The binder covers a broad face of β-strands and flanking loops on its target, a lipoprotein SmpA/OmlA domain-containing protein. Aromatic side chains and a methionine lie among serines and threonines there, and several loops carry acidic residues.

Target sequence: MAGARWKGLLLVCSVACLLSGCAHPDSRILAEVLLTEVEHVEDDSGNLKELMQLPGMTDQETADLLGGGEENWTEDKRFYIGRIYHTELYGESCSVFTACGEDIGRTVESVSVWVADGEREVTEEEVQLWLERLSETMDSQPFSEYQSVESGARSWKWVKGEMAASMYRMKDILTISFQPAAGGLV

Starting design, a three-helix minibinder of 65 residues: MSLSELFRNLKRALEAGDFERAAEVAEEIVDYIFENYDNPDDIEMYFDFLISRFGSFLRYIRRRQ

Every structure and outcome described here comes from a model's prediction, not from an experiment. The binder makes most of its contacts through helices 1 and 3, and each trial applies one or more swaps to the running best.

## Trial 1: positions 46, 49 and 53

Helix 3 takes Tyr46 to Phe, Phe49 to Met and Arg53 to Phe. Originally, Tyr46 hydrogen-bonds to target Ser151, Phe49 rests against target Tyr168 and Met170, and Arg53 hydrogen-bonds to target Ser166, Thr175 and Ser177.

Edited this way, the binder is predicted to bind about as strongly, and the starting design remains the running best. Phe46 and Met49 keep their predecessors' packing, while Phe53 lies against target Ser112 and Trp114. All three positions lose their hydrogen bonds, perhaps with compensation from nonpolar contact.

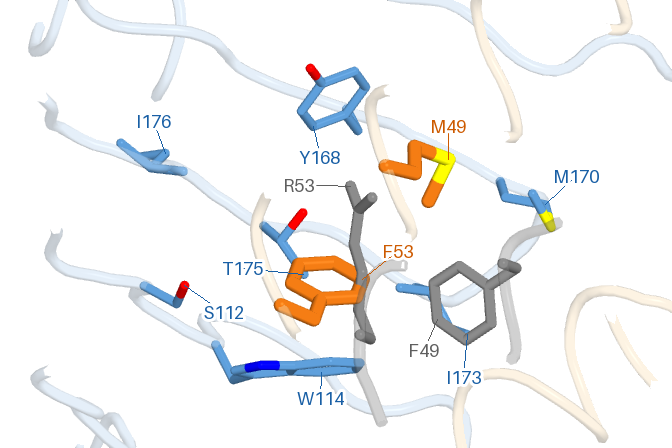
Arg53 to Phe and Phe49 to Met, with old side chains gray, new ones orange, and target residues including Trp114, Tyr168 and Met170 blue. The close-ups each come from a single predicted structure, whose polar contacts are dashed; only those that persist from model to model count as bonds in the text.

## Trial 2: position 3

The swap is Leu3 to Arg in helix 1, where the leucine only grazes target Met170. When it is introduced, predicted binding is greatly weakened.

Arg3 settles against Met170 as binder Ser4 loses that contact, and binder Arg12 loses its salt bridge to target Asp117. A charge beside the nonpolar methionine may be unfavorable, though the contacts do not clearly explain so large a drop.

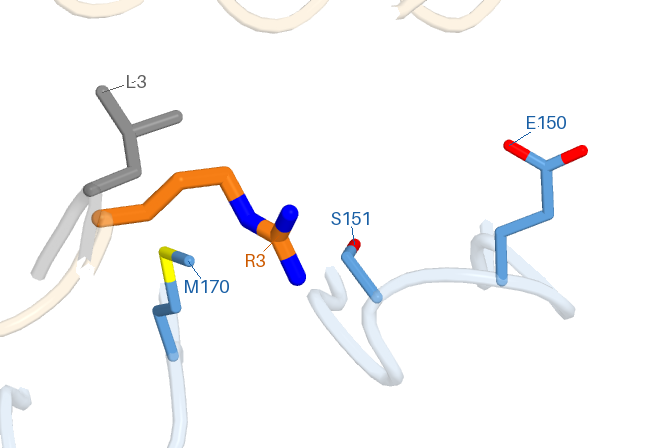
Leu3 to Arg, with target Glu150, Ser151 and Met170.

## Trial 3: position 56

Ser56 to Phe enlarges a helix 3 residue that sits just within reach of target Ile81 and Ala99. If this swap is applied, binding is expected to go down.

The ring packs against both residues, and other contacts are unchanged. It may be too bulky for the space, a reminder that added hydrophobic contact need not help.

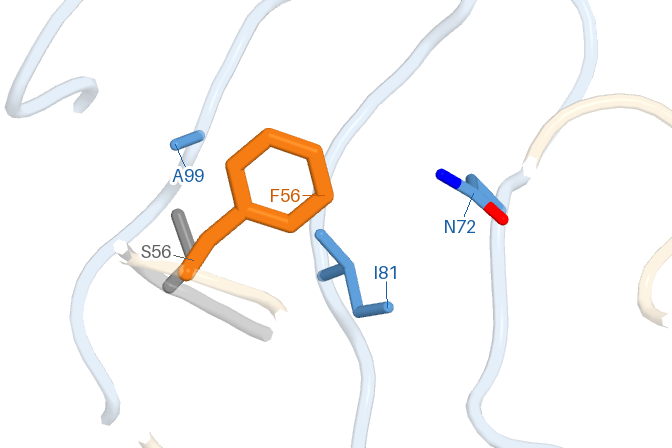
Ser56 to Phe, with target Asn72, Ile81 and Ala99.

## Trial 4: position 11

Lys11 to Trp replaces a helix 1 lysine that lies along target Phe97 and Trp114 and forms a salt bridge with target Asp117. In this variant, the modelled interaction is much weaker.

Trp11 touches target Ser95 and Trp114, but the salt bridge is gone, and neither it nor binder Glu15 packs against Phe97. Lysine probably suits the spot because it offers both a hydrocarbon stem for the rings and a charge for the aspartate.

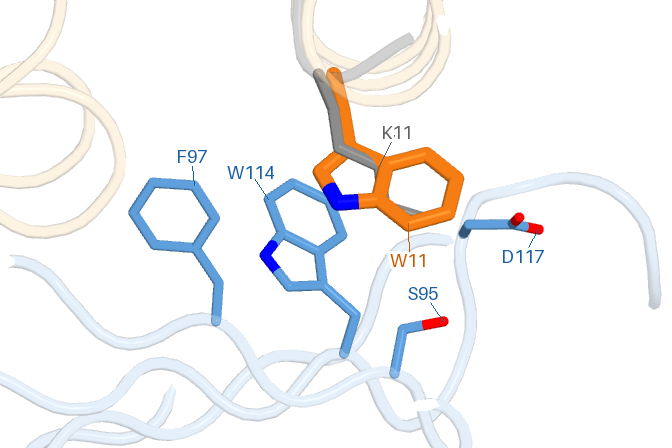
Lys11 to Trp, with target Ser95, Phe97, Trp114 and Asp117.

## Trial 5: positions 17, 18 and 49

The loop swaps Gly17 to Ser and Asp18 to Gly accompany Phe49 to Tyr. Gly17 shares a backbone hydrogen bond with target Glu75, Asp18 sits near that same acid, and Phe49 contacts target Tyr168 and Met170. If the binder takes on all three, its predicted engagement is severely impaired.

Tyr49 adds contact with target Thr175, while the loop loses both its like-charge pairing and its hydrogen bond. The loop may need glycine's flexibility at position 17, but no swap is isolated here.

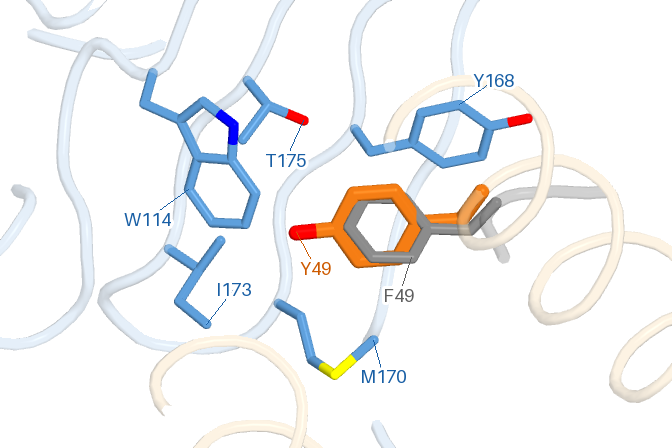
Phe49 to Tyr, with target Tyr168, Met170 and Thr175.

## Trial 6: positions 8, 14 and 48

This trial combines Arg8 to Glu, Leu14 to Phe and Asp48 to Ser. In helix 1, Arg8 pairs with target Glu119 and Leu14 brushes target Asn72; in helix 3, Asp48 pairs with target Lys157. So edited, the binder is predicted to bind far less strongly.

No reliable bound arrangement emerges. Removing both salt bridges and pointing a glutamate at an acidic loop are plausible causes.

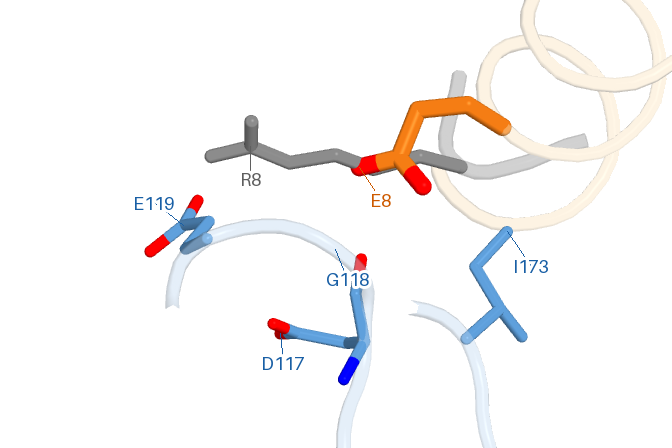
Arg8 to Glu, with target Asp117, Gly118 and Glu119.

## Trial 7: positions 12, 15 and 54

The swaps are Arg12 to Tyr and Glu15 to Gly in helix 1, and Phe54 to Tyr in helix 3. Arg12 forms salt bridges with target Asp117 and Glu119, Glu15 touches target Ile84 and Phe97, and Phe54 meets target Trp114. When these enter the running best, computed binding is sharply weakened.

Tyr12 hydrogen-bonds to both acids, but Gly15 and Tyr54 hardly reach their partners. Lost packing and a helix loosened by glycine could both contribute.

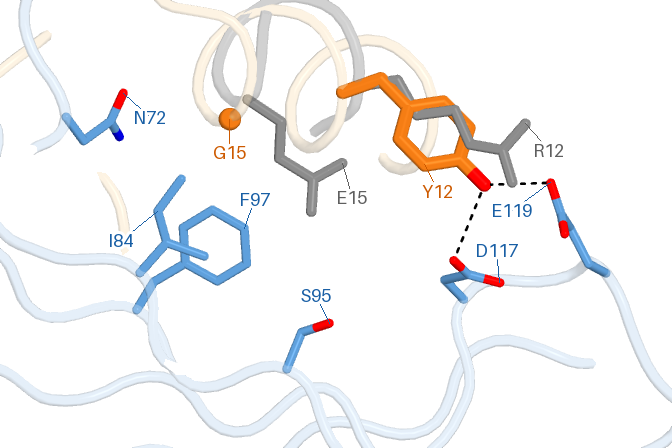
Arg12 to Tyr and Glu15 to Gly, with target Ile84, Phe97, Asp117 and Glu119.

## Trial 8: positions 8, 42 and 49

Arg8 to Gln comes with Asp42 to Gln and Phe49 to Gly. Arg8 pairs with target Glu119, Asp42 in helix 3 hydrogen-bonds to target Tyr146 and Ser148, and Phe49 covers target Tyr168 and Met170. If these swaps are applied, predicted binding falls steeply.

The binder cannot be placed with confidence. Losing a charge pair and an aromatic ring may remove too much support, though the individual effects are unknown.

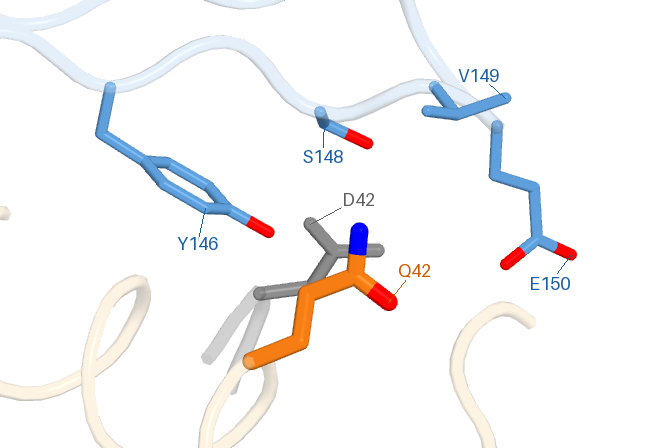
Asp42 to Gln, overlaid on the earlier design's pose, with target Tyr146, Ser148 and Glu150.

## Trial 9: position 36

Asn36 to Ile alters a helix 2 residue in only faint contact with target Glu150. In this variant, the predicted interaction is far weaker.

Its placement on the target is uncertain, and the old contact does not explain the loss. Asparagine may help the binder turn out of helix 2 in a way that β-branched isoleucine cannot.

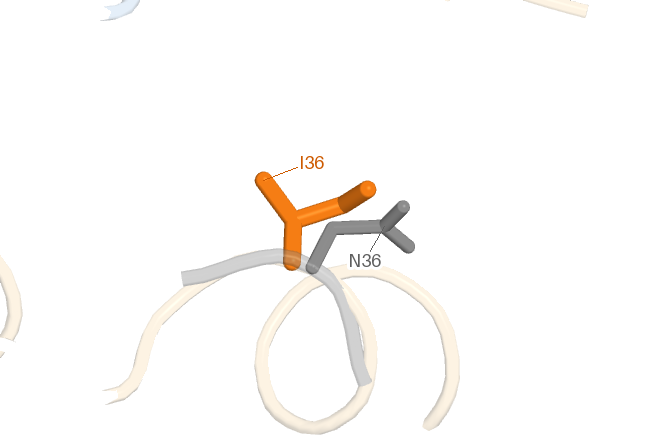
Asn36 to Ile, overlaid on the earlier design's pose, with no target residue near enough to draw.

## Trial 10: position 12

Arg12 to His shortens the helix 1 side chain that bridges target Asp117 and Glu119. If the binder takes on this swap, its engagement is expected to be preserved, and the running best stays as it is.

His12 scarcely reaches either acid, so these salt bridges appear dispensable. Their loss alone is therefore unlikely to explain trial 7.

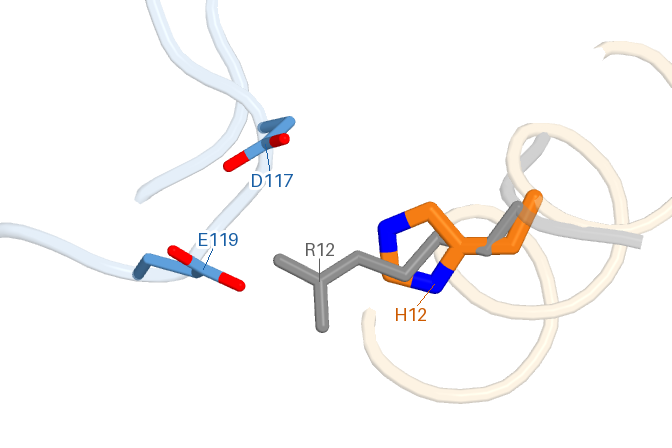
Arg12 to His, with target Asp117 and Glu119.

## Trial 11: position 7

Phe7 to Leu removes a helix 1 ring that leans on target Met170. With this swap, the binder is predicted to bind much less strongly.

Leu7 only skims target Met170 and Ile173, and binder Ser4 also loses its packing against the methionine. Hydrophobicity alone seems insufficient here without the ring's reach and flat face.

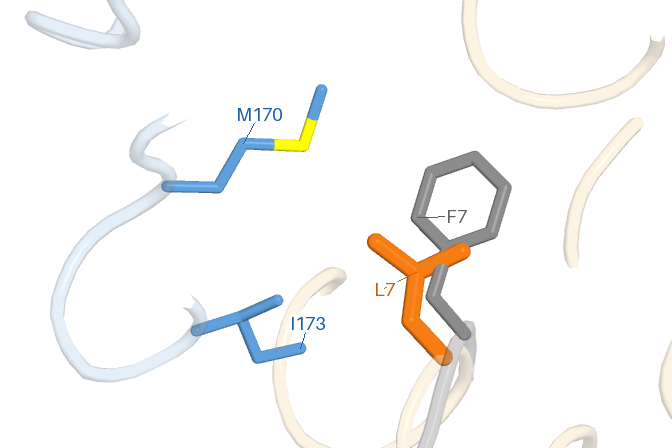
Phe7 to Leu, with target Met170 and Ile173.

## Trial 12: position 46

Tyr46 to Trp enlarges a helix 3 ring that hydrogen-bonds to target Ser151 and touches target Ala153 and Met170. When it is introduced, modelled binding is greatly weakened.

Trp46 keeps the packing but loses the hydrogen bond, and binder Phe49 comes away from Met170. Phenylalanine also lacks that bond in trial 1, with no net penalty alongside other swaps, so bulk is the likelier cause.

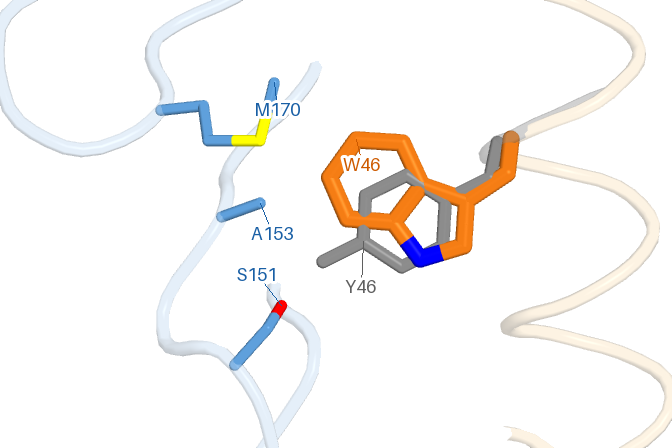
Tyr46 to Trp, with target Ser151, Ala153 and Met170.

## Trial 13: position 49

Phe49 to His changes the helix 3 ring lying against target Tyr168 and Met170. If this swap is applied, predicted binding goes up, and the variant becomes the running best.

His49 stays against Tyr168 and hydrogen-bonds to target Thr175. Helix 1 contacts shift too, with binder Leu3 reaching target Met170 and binder Phe7 reaching target Ile173. A compact polar ring probably suits this boundary between aromatic and hydroxyl side chains; the methionine and tyrosine tried earlier show no such bond to Thr175.

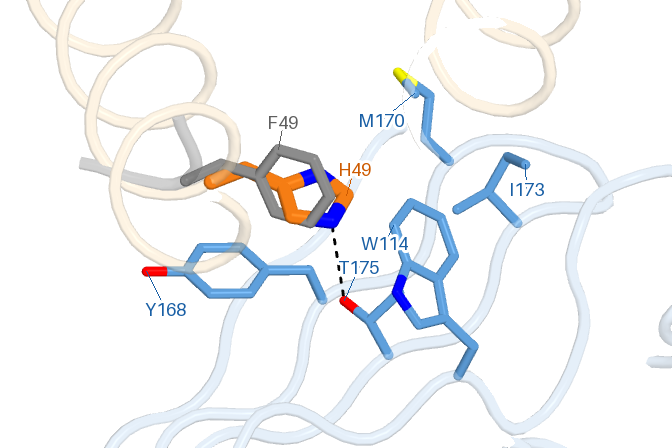
Phe49 to His, with target Tyr168, Met170, Ile173 and Thr175.

## Trial 14: positions 7, 37 and 52

The His49 design receives Phe7 to Ile, Tyr37 to Arg and Ser52 to Pro. Phe7 contacts target Met170 and Ile173, loop residue Tyr37 contacts target Glu150 and Ser151, and the Ser52 backbone hydrogen-bonds to target Ser112. With these swaps, engagement is predicted to be heavily impaired.

The model finds no dependable pose. Proline may disrupt helix 3, and losing the Phe7 ring echoes trial 11, but the causes cannot be separated.

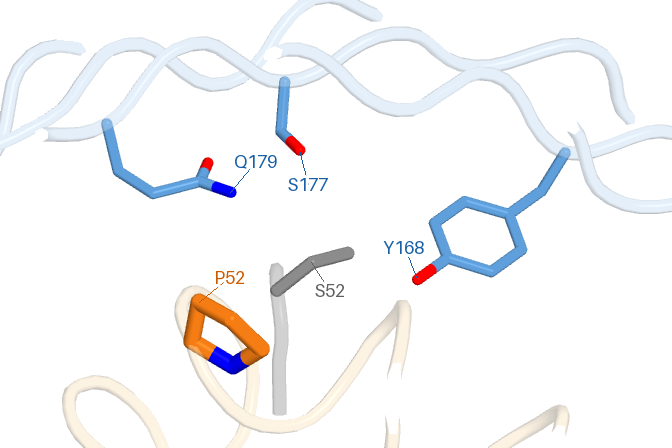
Ser52 to Pro, overlaid on the earlier design's pose, with target Tyr168, Ser177 and Gln179.

## Trial 15: position 41

Asp41 to Ser removes a charge early in helix 3, where the aspartate touches target Tyr146. Edited this way, the binder is expected to bind about as strongly, and the swap is not carried forward.

Ser41 makes the same contact, suggesting that the charge matters little.

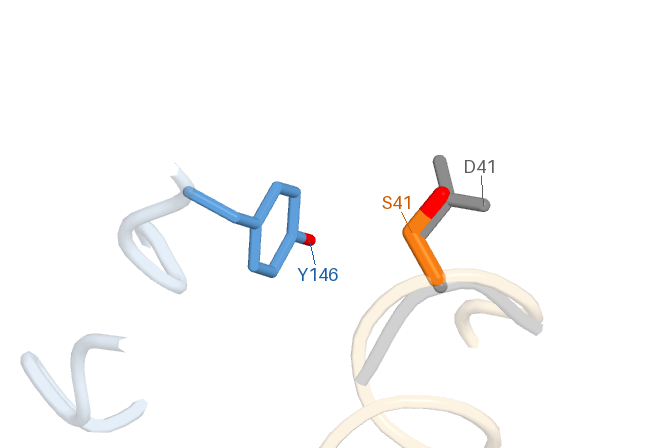
Asp41 to Ser, with target Tyr146.

## Trial 16: positions 4, 52 and 53

The swaps are Ser4 to Asp in helix 1, and Ser52 to Lys and Arg53 to His in helix 3. Ser4 lightly touches target Met170, Lys171 and Ile173, and the Ser52 backbone bonds to target Ser112. Arg53 packs against target Ser112, Trp114 and Thr175 and bonds to the target backbone at Val113 and Ile176. When all three are introduced, predicted binding is improved, and they are kept.

Asp4 packs against all three of its neighbors and forms a salt bridge with Lys171. Lys52 hydrogen-bonds to target Ser166 and touches target Gln179, despite the like charge of target Lys157 nearby. His53 hydrogen-bonds to Ser112 and Thr175. Better polar matching is a plausible reason, with the credit belonging to the set.

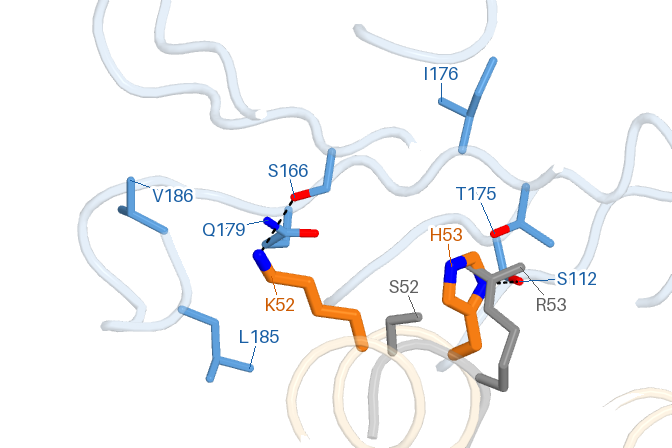
Arg53 to His and Ser52 to Lys, with target Ser112, Ser166, Thr175 and Gln179.

## The resulting design

The best design overall carries Ser4 to Asp, Phe49 to His, Ser52 to Lys and Arg53 to His. Its predicted binding is far better than the starting design's, and its interface is modelled with confidence.

Final sequence: MSLDELFRNLKRALEAGDFERAAEVAEEIVDYIFENYDNPDDIEMYFDHLIKHFGSFLRYIRRRQ

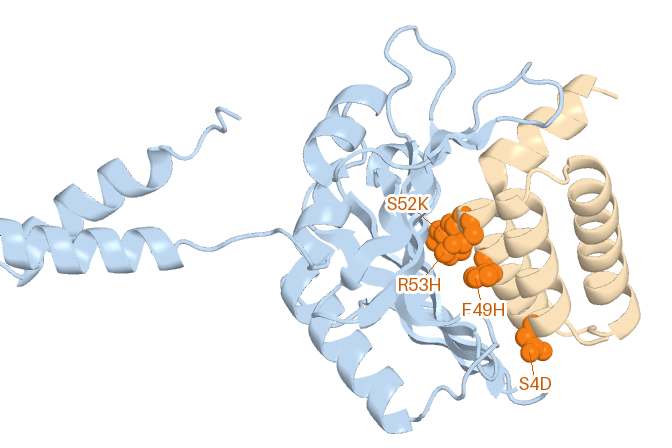
The whole final complex, with the target pale blue, the binder pale orange and side chains that differ from the start as orange spheres.

## What this target wants

On binder helix 1, the predictions favor phenylalanine at position 7, although its packing is no longer evident in the final model, and lysine at 11 to span target Phe97, Trp114 and Asp117. Arginine at 8 faces the same acidic loop, but is tested only in combinations.

On helix 3, they favor a ring no larger than tyrosine at 46, and histidine at 49 to meet both target Tyr168 and Thr175. Lysine at 52 and histidine at 53, which bond to target hydroxyls, are favored as a group with aspartate at 4, opposite target Lys171. Binder Asp42, Met45 and Phe54 supply further contacts with the strands, while positions 12 and 41 tolerate smaller polar residues.

The predictions argue against arginine at binder position 3, leucine at 7, tryptophan at 11 or 46, isoleucine at 36 and phenylalanine at 56. Overall, they favor keeping the existing packing and matching the target's polar groups over adding hydrophobic bulk.